Q: The target is host factor-I protein from Paenibacillus, possibly just one domain of it: MKLIDRYNIYFLSLSKITVFLSNGRIVRGHIIQLHDDFLSIHDRTYGPIDIPFQSVVAVAPMSNLRKRTKKKRVVRTQAIPLSQA

The binder is an antibody Fv, with heavy (HC) and light (LC) chains each numbered sequentially: VH: QVQLVQSGGEVKKPGASVKVSCKASGYTFTDHLMSWVRQAPGQGLEWMGWIITDSGYAKYAQKVQGRVSMTIDTHTSTANMELRSLRSDDTAVYYCAKLNDYYDGDVHIGAIAVWGQGTTVTVSS VL: DVVMTQSPLSLPVTLGQPASISCRSSQSVLKYNGNYFLSWFQQRPGQSPRRLIYKASTRASGVPDRFSGSGSGTDFTLKISRVEAEDVGVYYCMQLDAQRFTFGGGTKVEIK

Predicted complex (target, then binder):
């Protein structure tokens, strides 16, 4: 499965995700737009934040982090490390 | 216990506006989308839109686009839906409905899981 | 736009007998990791809808095991193995695609 296919599933299914950026910042939310080279997440303060795919280090479903916090023995990392060209 | 409690029924004239509120309790309000669904008398369910409760971003069904506004108040854990320029065919029961995520390692599916009690809006001349 | 078609529109059933409700989508229902984004709701007379089935075949908490869901692609079925008086009401399927929910037209279950 290509990573763009996974982004598309998150987009179509209203999945809440965590995006880890190359500058160390973390963005959480729902994908509201998905383009060829970036995705957009709507932020309460800044409105749409456009995230170039090359700036993404990893993506995780948000519920995985909640399970990780509440039940440590079932914690699994579902983050997808990305090599950006 | 998850609960969605909606405002009381209303009678409106054509051309007026109505605002239906939905107060949530028993869960973290900003973690889940809220959807709005209506049902005209003797008819099926019609999706109107949803709102992201932590950012206020909303998507509306095409049929009501331009007449509907969905908003949130995170301090009171309340979602609001306003429908403007009311017509007689807007007579319906209006429901708020919480989306759930599933937490067993699978991709999370935005699905309507918990419904409010409904708010009857009657539009009559 | 996705169209969800339910059949039959009305389903009179004898108590204790099985009932079967069909839901057909105009396009393949979104699927990920073997899970279809397809839900079933029950609306008893005068009540709000309640969720019965999600992911096409998973029963929601508190739903009796006489309710089961099945199907794939465009064709989905809700079955009630032994209809009881409390099962009277209207049943709706729903799918999620392109961030939009679409309901079927409903199937009214009545006791003969």
């Amino acid at each position: 499965m290509k990573l763009i296919d996974r982004y598309n599933i998150y987009f179509l299914s209203l999945s809440k995700i965590t995006v880890f950026l190359s500058n160390g910042r973390i963005v959480r939310g729902h994908i509201i737009q998905l383009h060829d080279d970036f995705l957009s997440i709507h932020d309460r303060t800044y409105g749409p934040i456009d995230i170039p795919f090359q700036s993404v280090v990893a993506v995780a479903p948000m519920s995985n982090l909640r399970k990780r916090t509440k039940k440590k023995r079932v914690v699994r990392t579902q983050a997808i490390p990305l090599s950006q060209a | 216990q998850v609960q969605l409690v909606q405002s009381g029924g209303e009678v409106k004239k054509p051309g007026a506006s109505v605002k239906v509120s939905c107060k949530a309790s028993g869960y973290t309000f900003t973690d889940h989308l809220m959807s709005w669904v209506r049902q005209a008398p003797g008819q099926g369910l019609e999706w109107m839109g949803w709102i992201i409760t932590d950012s206020g971003y909303a998507k509306y069904a095409q049929k009501v686009q331009g007449r509907v506004s969905m908003t949130i108040d995170t301090h009171t854990s309340t979602a609001n839906m306003e429908l403007r320029s009311l017509r007689s065919d807007d007579t319906a029961v209006y429901y708020c409905a919480k989306l759930n995520d599933y937490y067993d390692g699978d991709v999370h599916i935005g699905a309507i899981a918990v419904w409010g009690q409904g708010t009857t809006v009657t539009v009559s001349s | 736009d996705v169209v969800m078609t339910q059949s039959p529109l009305s389903l009179p059933v004898t108590l204790g007998q099985p009932a079967s409700i069909s839901c057909r989508s105009s396009q393949s229902v979104l699927k990920y990791n073997g899970n279809y984004f397809l839900s079933w709701f029950q609306q008893r007379p005068g009540q709000s809808p309640r969720r019965l089935i999600y992911k096409a075949s998973t029963r929601a908490s508190g739903v009796p095991d006489r309710f089961s869901g099945s199907g794939s692609g465009t064709d989905f079925t809700l079955k009630i193995s032994r209809v009881e008086a409390e099962d009277v009401g209207v049943y709706y399927c729903m799918q999620l695609d392109a961030q939009r929910f679409t309901f079927g037209g409903g199937t009214k279950v009545e006791i003969k």

Where does it sit?

A: On a helix including target R6 and I9 to S13, the following loop from L14 to K16, and strand residues H30, I32 and H42. Binder residues carry HC or LC here; unprefixed ones are the target's. All structures and binding outcomes are computed estimates, and none has been measured.

Q: Each mutant is built on the template, the best design so far. Would HC L99->V + HC G110->N make binding suffer?

A: No, it is predicted to improve, and this becomes the template. HC G110 made a backbone hydrogen bond with S13; asparagine bonds to the backbone of both S13 and L14 and packs against L14. That plausibly explains the gain, though it isn't tested alone. HC 99 gives up a marginal contact with L14, and LC F101 also leaves L14.

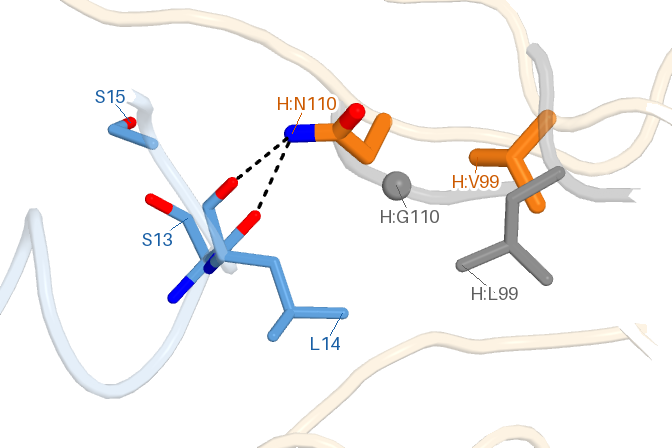
HC G110->N + HC L99->V near S13, L14 and S15, with old side chains gray, new ones orange and target residues blue. Throughout, dashed lines are the polar contacts of just the one model drawn; some don't hold up in repeat predictions, and the text doesn't count them.

Q: Is binding better after HC H108->F + HC N110->Y?

A: It is predicted to be far worse. In CDR-H3, phenylalanine adds packing along P61 to S63 but cannot make histidine's hydrogen bonds to the K16 and M62 backbone. Tyrosine reaches H30 but drops the S13 bond. Two large rings may crowd this loop.

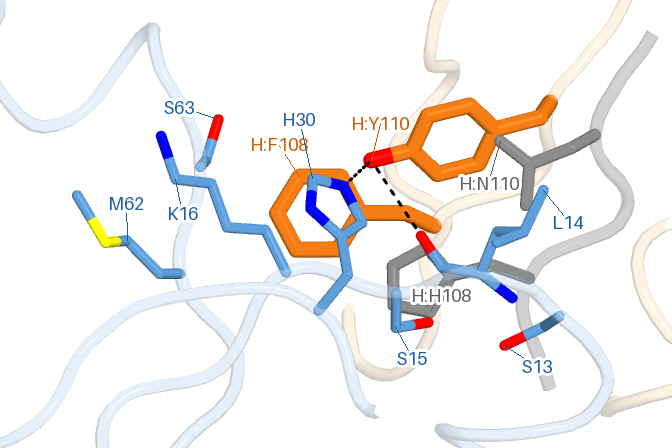
HC H108->F + HC N110->Y beside S13 to K16, H30, M62 and S63.

Q: Would HC Y57->V + LC A98->Y hurt how the binder sticks?

A: Yes, it's predicted to hurt. HC Y57, in CDR-H2, lies against I32 and H42, while the shorter valine reaches only H42. LC Y98 packs on L12, which alanine only grazed, but the pair still loses.

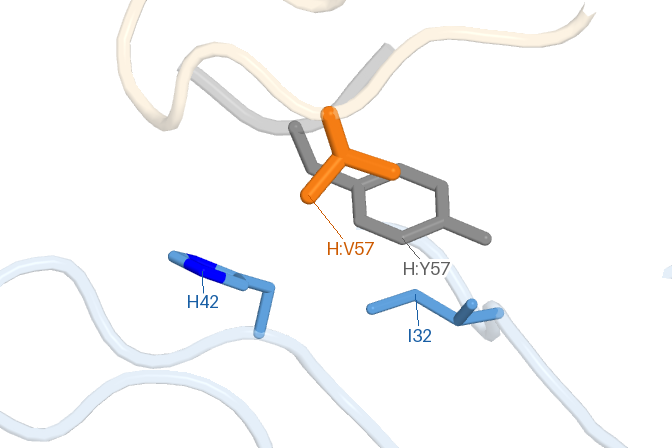
HC Y57->V with I32 and H42.

Q: What is the expected outcome of HC S55->P + LC D97->Y?

A: Likely much impaired relative to the template. Proline still packs on H42, and LC 97 goes from brushing L12 to no stable contact. The binder shifts, losing contacts including the HC D54 salt bridge to K16. Proline's rigid backbone may distort CDR-H2, but either mutation could be responsible.

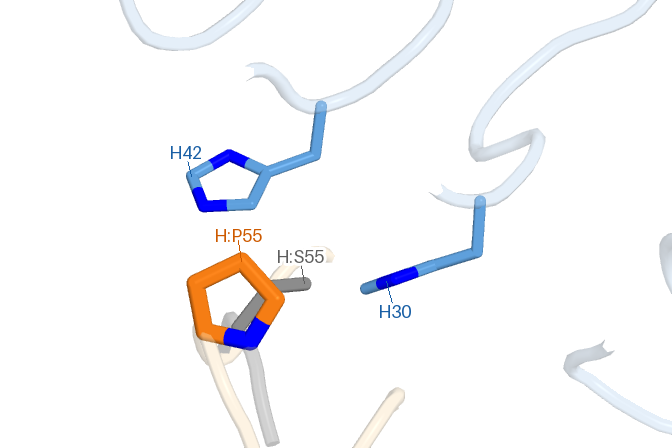
HC S55->P near H30 and H42, with the old binder laid onto the new pose.

Q: What does HC L33->Y do to the interaction?

A: It loosens it in the prediction. This CDR-H1 leucine touches L14 and H30. Tyrosine keeps L14 and bonds to its backbone, but loses H30, while HC S55 comes off H42. A compact side chain seems to fit better.

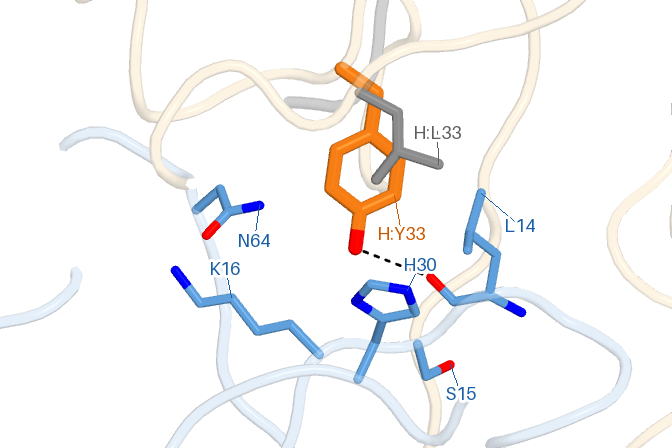
HC L33->Y among L14, S15, K16, H30 and N64.

Q: Does HC I52->N + LC Y32->W improve affinity?

A: No, predicted affinity is steady, so the template stays. Asparagine adds a hydrogen bond to the existing H30 contact. Tryptophan keeps the packing on M1 and I9 but loses tyrosine's bond to R6. K16 trades its salt bridge with HC D54 for bonds to the CDR-H1 backbone. Gains and losses may cancel.

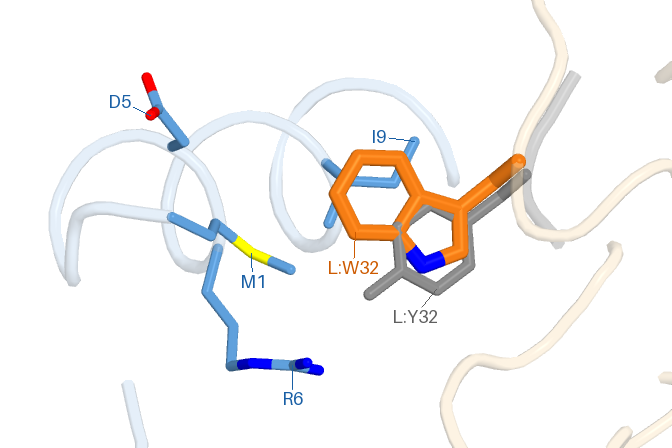
LC Y32->W with M1, D5, R6 and I9.

Q: If LC A98->W were made, would binding suffer?

A: Yes, in the model it would. Alanine in CDR-L3 hardly reaches L12, whereas tryptophan packs on F11 and L12. The added contacts don't explain the loss, but both aromatic replacements here appear in weaker predictions.

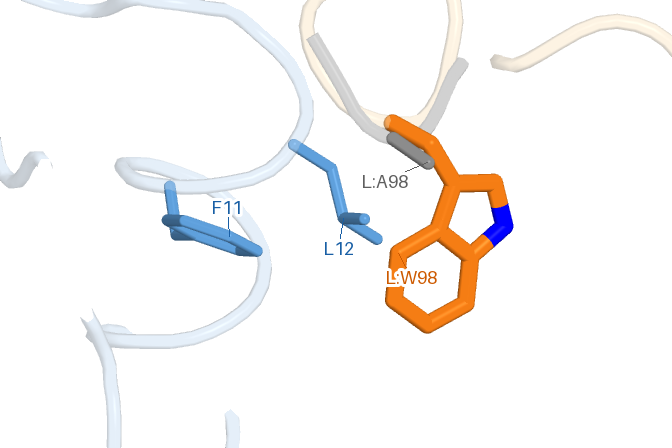
LC A98->W beside F11 and L12.

Q: Is binding better after HC V99->L + HC H108->S, or not?

A: Better, by the prediction, and this is the new template. The restored leucine, like valine, makes no lasting target contact. Serine keeps the backbone bond and packing with S15 but gives up histidine's bonds to K16 and M62. Nearby, HC D106 now engages Y10 and P61. A smaller residue may let CDR-H3 settle differently, though serine isn't tested alone.

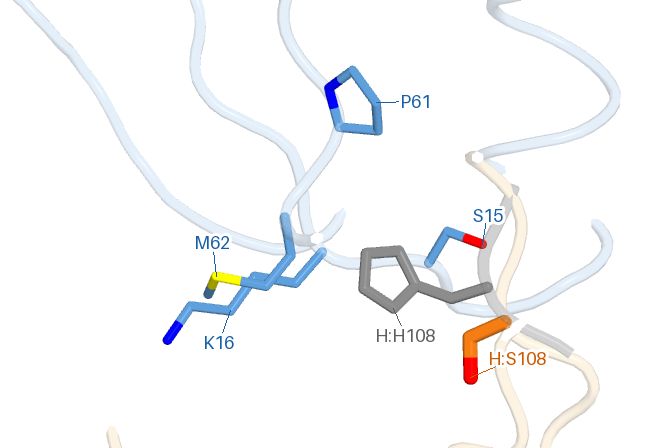
HC H108->S with S15, K16, P61 and M62.

Q: Would LC D97->H hurt binding?

A: No, it should help, according to the model, and it joins the template. Neither residue holds a target contact. HC Y103 gains a hydrogen bond to the M62 backbone, but that is on the other chain, so the contacts offer no direct explanation.

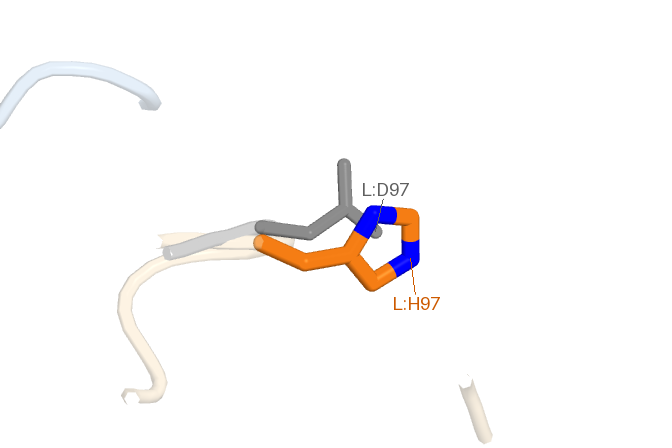
LC D97->H, with no target residue close enough to be drawn.

Q: How is HC Y57->M expected to compare with the template?

A: Likely severely impaired. Methionine still touches I32 and H42, although HC Y103 loses N64. Reaching the same partners seems insufficient; a flat, rigid ring probably covers them better than a flexible chain.

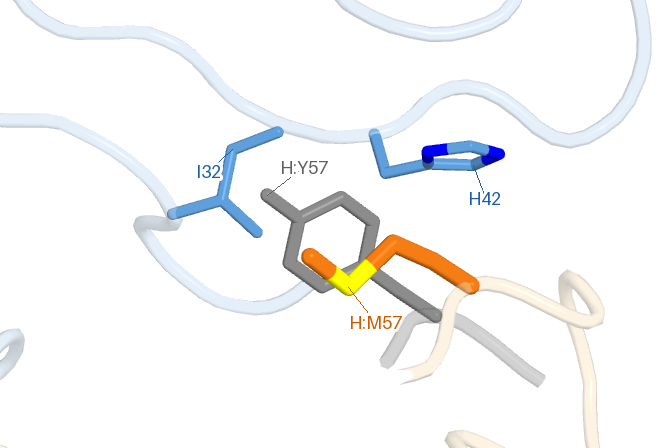
HC Y57->M against I32 and H42.

Q: What does HC D106->Y do to the interaction?

A: Nothing notable; the predicted interaction holds, and the template stays. Aspartate forms a salt bridge with R6, bonds to Y10 and packs on Y10 and P61. Tyrosine only packs on R6, so those polar contacts appear replaceable.

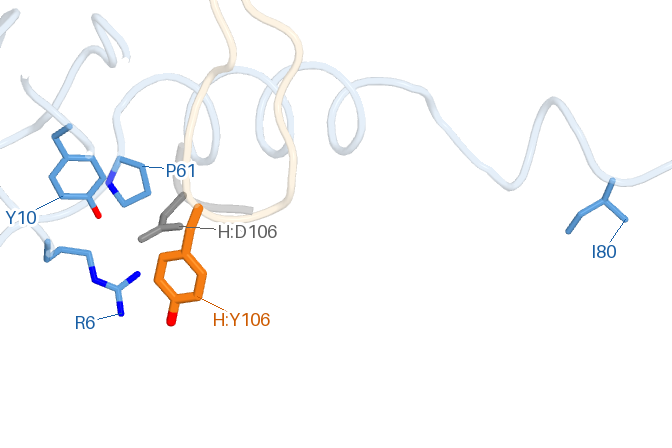
HC D106->Y near R6, Y10, P61 and I80.

Q: Does affinity improve with HC I52->F + HC S55->D?

A: No, predicted affinity drops. Phenylalanine packs on H30 as isoleucine did, and aspartate keeps serine's hydrogen bond to H42 while adding contact with R44. Farther away, HC Y103 loses M62 and N64, and HC D106 its bond to Y10. The larger pair may seat the binder less well.

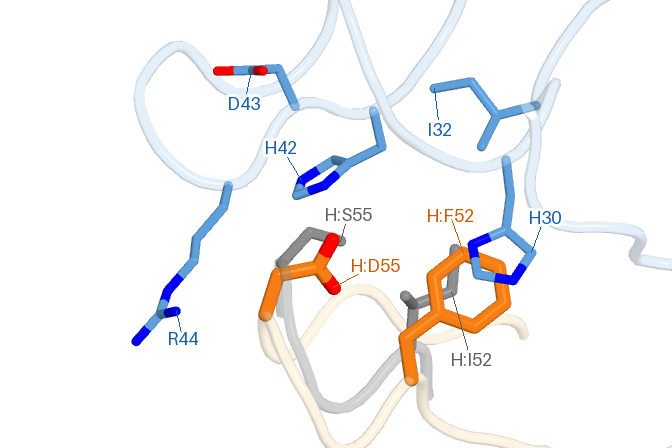
HC S55->D + HC I52->F by H30, I32, H42, D43 and R44.

Q: Would binding suffer with HC G56->L?

A: No, it is expected to hold steady, and the template is unchanged. Leucine reaches R44 where glycine had no stable contact, while HC Y103 lets go of M62 and N64. This part of CDR-H2 seems to tolerate bulk without benefiting.

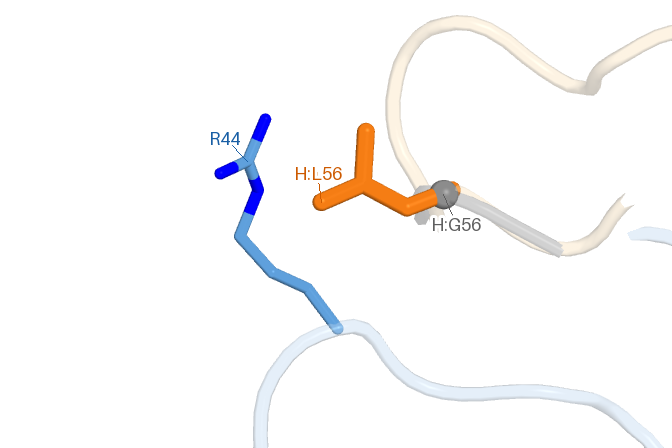
HC G56->L next to R44.

Q: Is binding better after HC D106->Y + LC Q99->M?

A: No, the prediction is far worse, and the binder shifts. HC Y106 only skims aspartate's partners R6, Y10 and P61. Methionine keeps glutamine's packing on F11 and L14 but loses its hydrogen bonds to the F11 and I31 backbone. Since HC D106->Y alone was neutral, losing that amide is the likely cause.

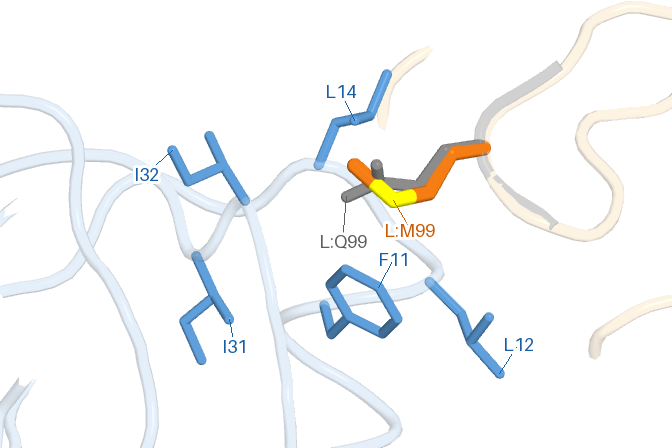
LC Q99->M among F11, L12, L14, I31 and I32.

Q: Would HC Y57->T + LC L96->F hurt?

A: Yes, it's predicted to hurt badly. Threonine retains I32 and H42, even adding a hydrogen bond to H42, and phenylalanine packs on S13 and L14 as leucine did. Losing the tyrosine ring is again a suspect, though the bulkier CDR-L3 residue may contribute.

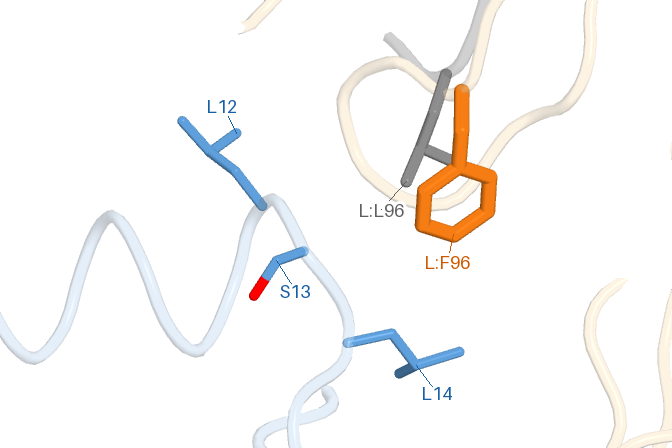
LC L96->F beside L12, S13 and L14.

Q: What outcome is expected for HC Y57->T + LC L30->F?

A: Likely far weaker than the template. This time threonine scarcely reaches I32 or H42. In CDR-L1, phenylalanine keeps leucine's contact with L12 but loses I9, and HC D106 leaves Y10 and P61. The two mutations' effects can't be separated.

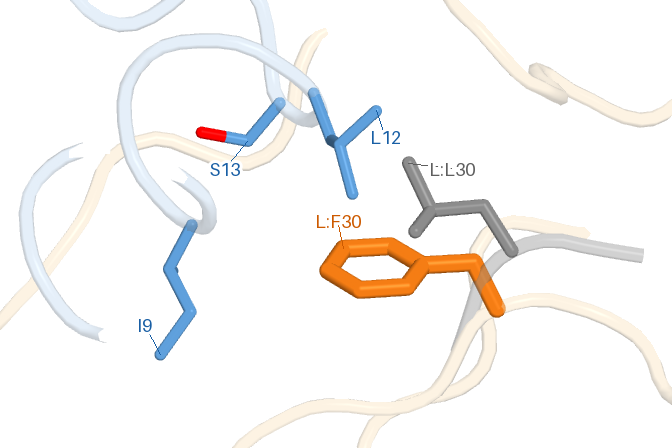
LC L30->F with I9, L12 and S13.

Q: Which design is best overall?

A: The one carrying HC H108->S + HC G110->N + LC D97->H, with HC 99 back to leucine. It is predicted to bind far better than the start, with a confidently modelled interface: VH: QVQLVQSGGEVKKPGASVKVSCKASGYTFTDHLMSWVRQAPGQGLEWMGWIITDSGYAKYAQKVQGRVSMTIDTHTSTANMELRSLRSDDTAVYYCAKLNDYYDGDVSINAIAVWGQGTTVTVSS VL: DVVMTQSPLSLPVTLGQPASISCRSSQSVLKYNGNYFLSWFQQRPGQSPRRLIYKASTRASGVPDRFSGSGSGTDFTLKISRVEAEDVGVYYCMQLHAQRFTFGGGTKVEIK

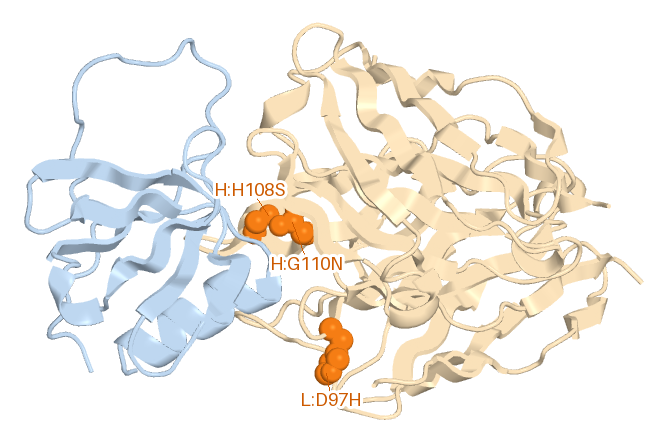
The final complex, target pale blue and binder pale orange, with side chains that differ from the start as orange spheres.

Q: What does this target want from a binder?

A: The predictions favor polar groups that meet its exposed backbone: asparagine at HC 110 for S13 and L14, and glutamine at LC 99 for F11 and I31. They favor tyrosine at HC 57 over I32 and H42, since every mutant replacing it fares worse, and compact leucine at HC 33 against H30. The best design also has small serine at HC 108 beside S15, and histidine at LC 97, whose benefit is unexplained.

Around these, HC W50 and LC L96 pack on L14, LC L30 covers I9 and L12, and HC D54 pairs with K16. HC 56 and HC 106 each tolerate the larger residue tried.

The predictions argue against new aromatic bulk at HC 33 and LC 98. With less certainty, because the mutations come in pairs, they also disfavor phenylalanine or tyrosine at HC 52, 108 and 110 and LC 30 and 96, and proline or aspartate at HC 55.